Side-chain edits in a minibinder against a bacterial DUF3892 domain-containing protein

Target sequence: MSNVPDVQITCITLGTAGSGHESITHVGGASWKWPVGDVINAINANTKTFYTLVRGNRADVLVAEGATRPYLRTFADGKWNDNLLALGQCP

Starting binder, 92 residues: SDDRKIELIVRYLDRTLRKKGRSVDPRRARRLMRRLVRTGRFDVEFLWNVAIVVARVARKRAIREFMRLLETGDRRAMVRLYREIRREAAAQ

The predicted pose of the binder on its target:
Amino acid sequence: MSNVPDVQITCITLGTAGSGHESITHVGGASWKWPVGDVINAINANTKTFYTLVRGNRADVLVAEGATRPYLRTFADGKWNDNLLALGQCP
Amino acid sequence: SDDRKIELIVRYLDRTLRKKGRSVDPRRARRLMRRLVRTGRFDVEFLWNVAIVVARVARKRAIREFMRLLETGDRRAMVRLYREIRREAAAQ
Repeated sequence: MSNVPDVQITCITLGTAGSGHESITHVGGASWKWPVGDVINAINANTKTFYTLVRGNRADVLVAEGATRPYLRTFADGKWNDNLLALGQCP
Repeated sequence: SDDRKIELIVRYLDRTLRKKGRSVDPRRARRLMRRLVRTGRFDVEFLWNVAIVVARVARKRAIREFMRLLETGDRRAMVRLYREIRREAAAQ
């Protein structure tokens, strides 16, 4: 595993297009909010990794293959899960 | 159904690799994926995502490692393979 920052996502912003995970337009934390595309680029370039912690359950944020474009989704214990959608809205 | 999704994954993998001068044993891949999904080792949607990136990169070592990990069901190794191949695909 490379030695890059592992950043917790604590909030999301949903857009009007798409549904579920594909409607997420931004993710963020206490002092930051990034478009999903910038997070995807960071993951693909191996400059950062991201995770969520929901009800004590950690899940890694991976880039999933969508029908039209890649999107963010969380993964733990051999399965995709919906931890990103469980987060509150970013301010 | 999961079985239908597995058949689609195997067809996609087989077709795409053949176009790029590679190969996979589709009967073996289907049998292994069915076992892994039925036992709850991996969800079928995750296996679909791994297959997409394996086919996109189409390297012999990635195909071989994917098939080996279908045999073993090693979750951590499969996630490592997925991350590594996605990094490689993004660098292209």

The site centres on target strand residues L62, V63, E65 and F75 and the loop from D77 to W80, with N44 and N46 at one edge. The binder meets it with helix 3, helix 5 and the loop leading into helix 3. Every structure and binding effect described here comes from computation, not experiment.

1. R83Y is predicted to be harmful. In the starting design, this helix 5 arginine rests against target L62. The mutant cannot be placed confidently on the target, so a poor fit of the rigid ring is only an inference.

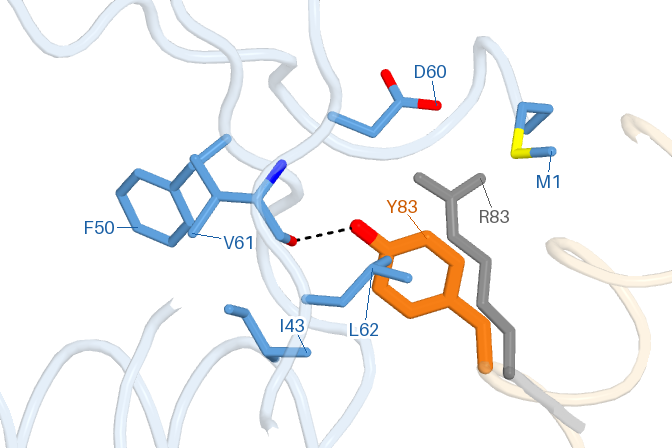
R83Y, with the old side chain gray, the new one orange, and target residues including D60 and L62 blue. In every panel, a dashed line is a polar contact in that particular model; the description keeps to bonds found in a majority of the models.

2. With N49H and A90L together, predicted affinity decreases. Binder N49, on helix 3, hydrogen-bonds to the backbone of target E65 and touches E65 and W80, while A90, on helix 5, lies against target N44. Both replacements are bulkier, but there is no reliable model of the complex, and neither can be blamed alone.

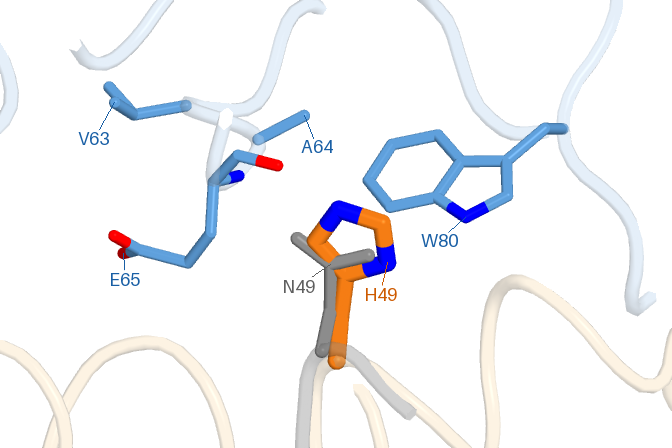
N49H near target V63, A64, E65 and W80.

3. D43S is expected to hurt. Binder loop residue D43 pairs its backbone with that of target G78, touches K79 and hydrogen-bonds to the W80 backbone. Serine may be too short to make that last bond, although the mutant's placement is uncertain.

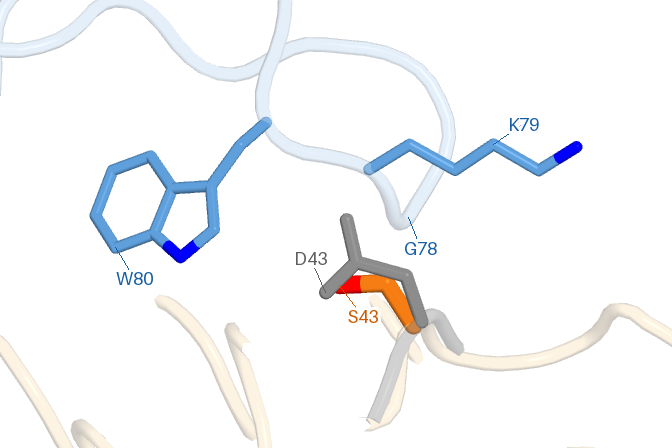
D43S laid onto the earlier design's pose, with target G78, K79 and W80.

4. The R86K mutant is predicted to bind more weakly. R86, on helix 5, lies against target V63 and forms a salt bridge with E65. Lysine keeps the charge, which suggests that arginine's reach or its broad hydrogen-bonding head matters, but no dependable pose confirms this.

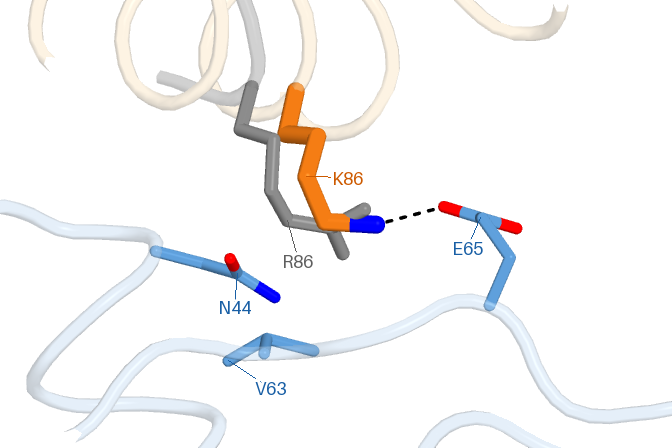
R86K beside target N44, V63 and E65.

5. Predicted affinity is lower with R83W. A large ring replaces the flexible chain that touches target L62, and the binding geometry becomes uncertain. As with tyrosine, an aromatic side chain seems a poor substitute here.

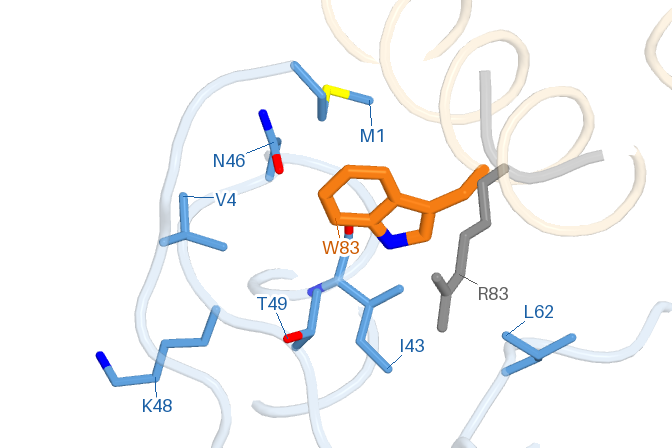
R83W among target residues including N46, T49 and L62.

6. R75K is predicted to be helpful, and this mutant replaces the starting design as the current lead. On helix 5, lysine keeps arginine's contacts with target D77 and G78 and adds a salt bridge to D77. The shorter side chain probably places its charge better against that carboxylate.

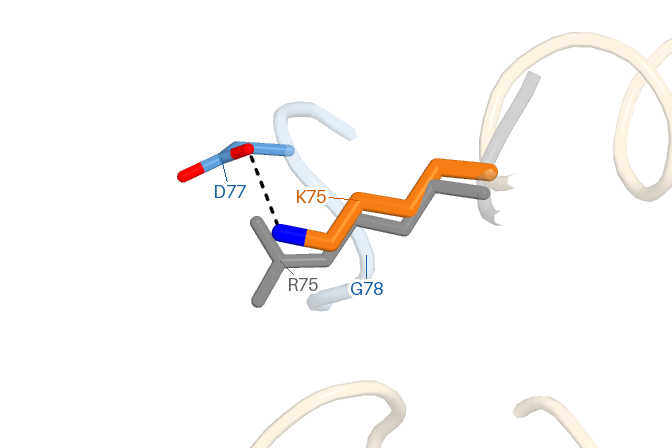
R75K next to target D77 and G78.

7. Adding T39R and W48R increases predicted affinity, and both are carried forward. Position 39, on helix 2, makes no lasting target contact before or after. On helix 3, W48 has none either, but R48 hydrogen-bonds to the backbone of target E65. That bond is a plausible reason for the gain, though no mutant separates the two edits.

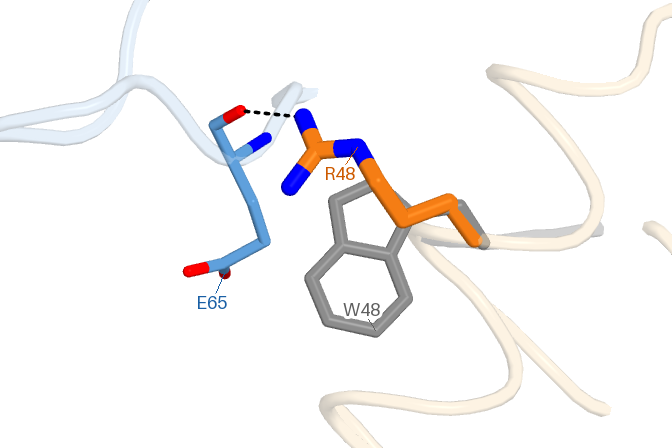
W48R with target E65.

8. R61E is predicted to be harmless but no real help, so it is not kept. Neither side chain at this helix 4 position engages the target, which probably explains why reversing the charge matters so little.

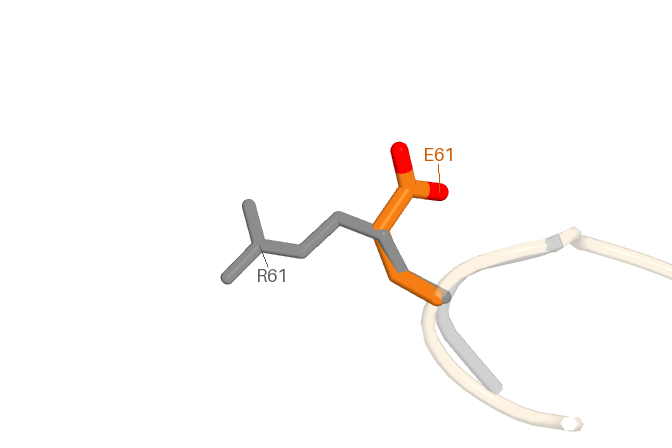
R61E, with no target residue close enough to draw.

9. F46Q with A90G is expected to hurt badly. F46, on helix 3, packs against the rings of target F75 and W80, and binder A90 touches target N44. Glutamine gives up an aromatic surface, while glycine removes a methyl group and tends to loosen helices. Either could contribute, and the mutant has no trustworthy pose.

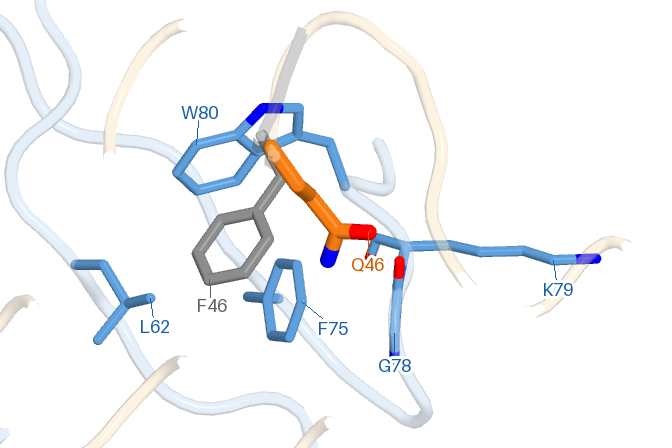
F46Q laid onto the earlier design's pose, near target L62, F75 and W80.

10. R83H lowers predicted affinity. In the current lead, R83 forms a salt bridge with target D60 as well as touching L62. Histidine keeps the L62 contact but loses the bridge, as might be expected of a shorter, mostly neutral side chain. Loss of charge could also help explain the tyrosine and tryptophan results.

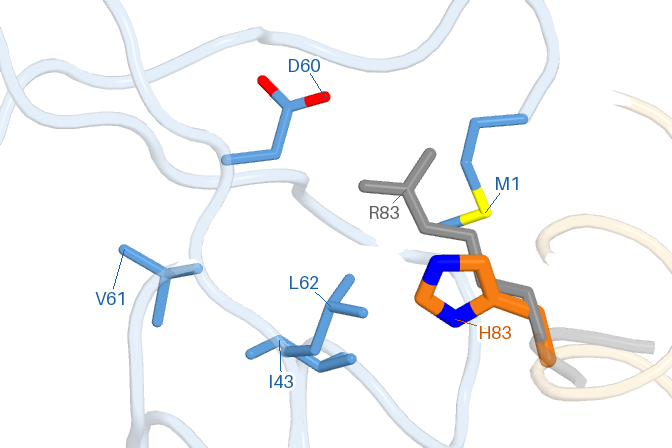
R83H near target D60, V61 and L62.

11. The E88I mutant is predicted to bind much more tightly and becomes the current lead. Neither residue at this helix 5 position holds a steady target contact, and binder R83 loses its packing against target L62. The contacts do not explain the gain; an effect on the binder's own fold or charge is possible.

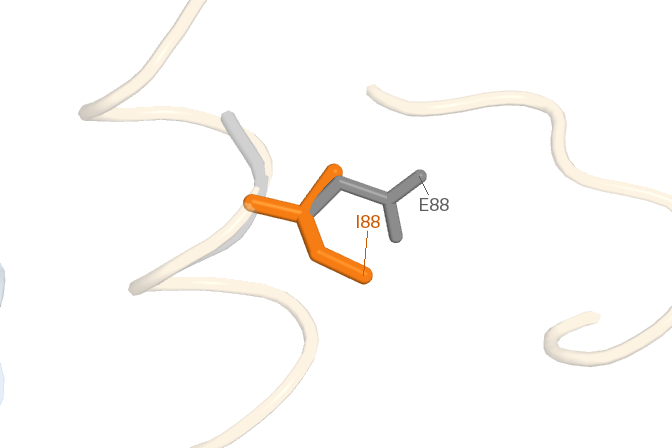
E88I, with no target residue within drawing distance.

12. Combining D43S and R86Q sharply decreases predicted affinity. S43 keeps the contacts with target G78 and K79 but loses the bond to the W80 backbone. In the current lead, R86 hydrogen-bonds to target N44, touches V63 and forms a salt bridge with E65; Q86 instead hydrogen-bonds to E65 and the V63 backbone. New packing, of binder V53 on target E65 and binder R83 on target L62, apparently fails to compensate. How the loss divides between the edits is unknown.

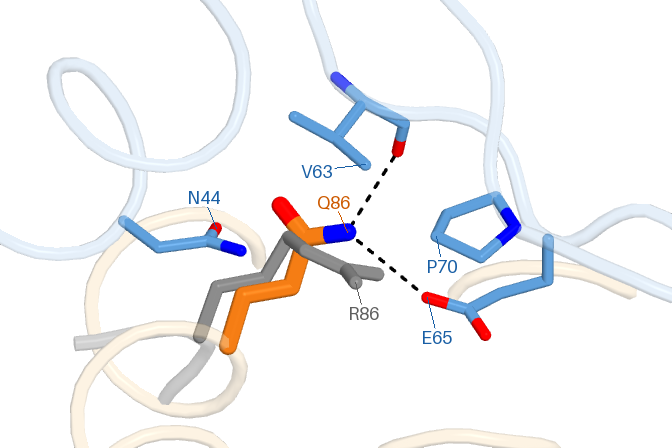
R86Q with target N44, V63, E65 and P70.

13. F46Y is predicted to be very harmful. It adds only a hydroxyl to the ring that meets target F75 and W80, yet the binder can no longer be positioned with confidence. This hydrophobic patch may lack the room, or a hydrogen-bond partner, for a polar tip.

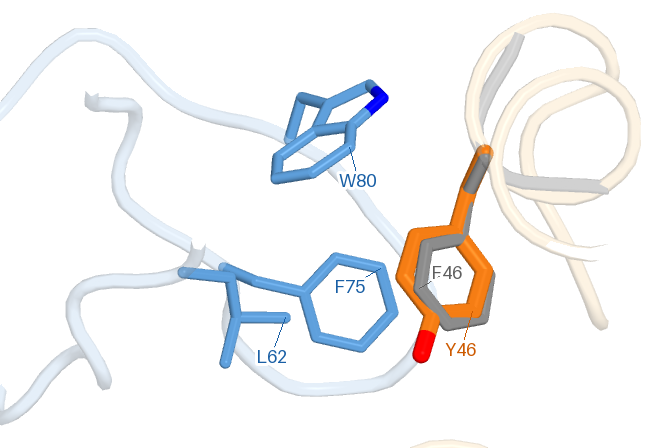
F46Y laid onto the earlier design's pose, with target L62, F75 and W80.

14. With R41N and F46V, predicted affinity is far lower. Binder loop residue R41 only grazes target D77 and G78, whereas F46 sits against F75 and W80. Valine is hydrophobic but probably too small to span both rings. The bound arrangement is uncertain, and R41N may share the blame.

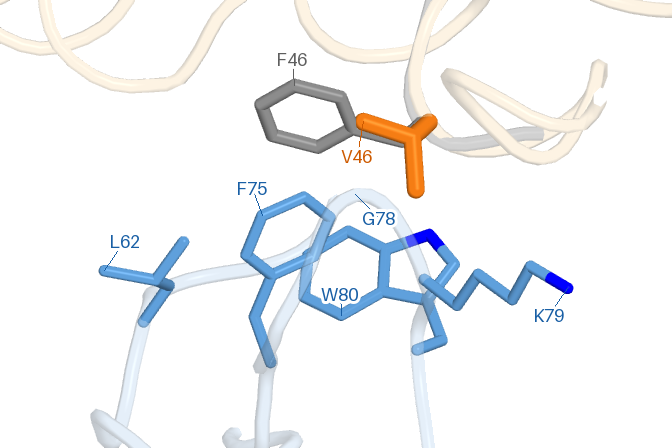
F46V laid onto the earlier design's pose, near target L62, F75 and W80.

15. The mutant carrying N49S and R86Q is predicted to bind far more weakly. S49 touches and hydrogen-bonds to target W80 but gives up asparagine's contacts with E65. Q86 keeps the V63 packing and hydrogen-bonds to E65 and the V63 backbone, losing the salt bridge and the N44 bond. Binder I52 also leaves E65, while binder Y82 and R83 gain contacts with target W80 and L62, respectively. A looser hold on E65 is a likely cause, though neither edit is isolated.

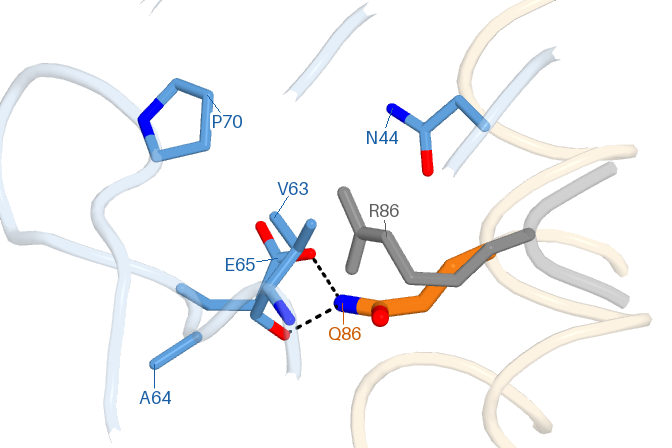
R86Q beside target N44, V63, A64, E65 and P70.

16. Y82W is expected to hurt severely. Y82, on helix 5, both packs against target L62 and hydrogen-bonds to the V63 backbone. Tryptophan is larger and lacks the hydroxyl, so it may be unable to do both jobs, but its contacts cannot be modelled reliably.

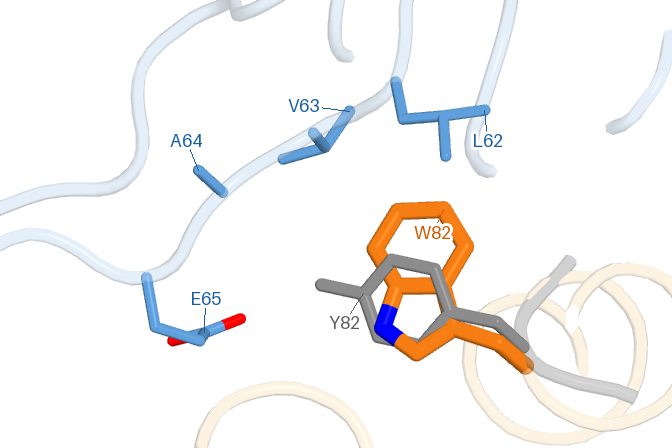
Y82W with target L62, V63, A64 and E65.

The best design overall carries T39R, W48R, R75K and E88I. Its predicted affinity is far higher than that of the start, and its interface is modelled with confidence.

Final sequence: SDDRKIELIVRYLDRTLRKKGRSVDPRRARRLMRRLVRRGRFDVEFLRNVAIVVARVARKRAIREFMRLLETGDKRAMVRLYREIRRIAAAQ

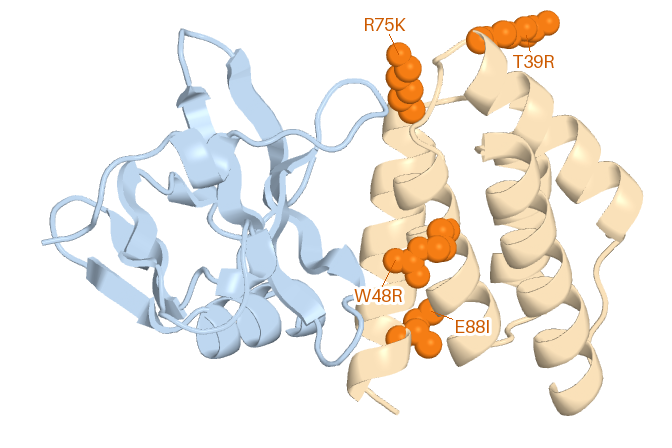
The whole final complex, with the target pale blue, the binder pale orange and side chains that differ from the start as orange spheres.

For this target, the predictions favor an aromatic centre: phenylalanine at binder position 46 against target F75 and W80, and tyrosine at 82 against L62 and the V63 backbone. Along the target loop, they favor aspartate at 43 for backbone hydrogen bonds and lysine at 75 to pair with D77. Around target E65, they favor arginine at 86 and, on the evidence of paired edits only, asparagine at 49; binder I52 and R56 also contact E65 but are untested.

The predictions also prefer arginine at 83, isoleucine at 88 and the pair of arginines at 39 and 48, although none is among the final model's steady contacts. They argue against polar or smaller residues at 46, tryptophan at 82, rings at 83, and shorter side chains at 43 and 86.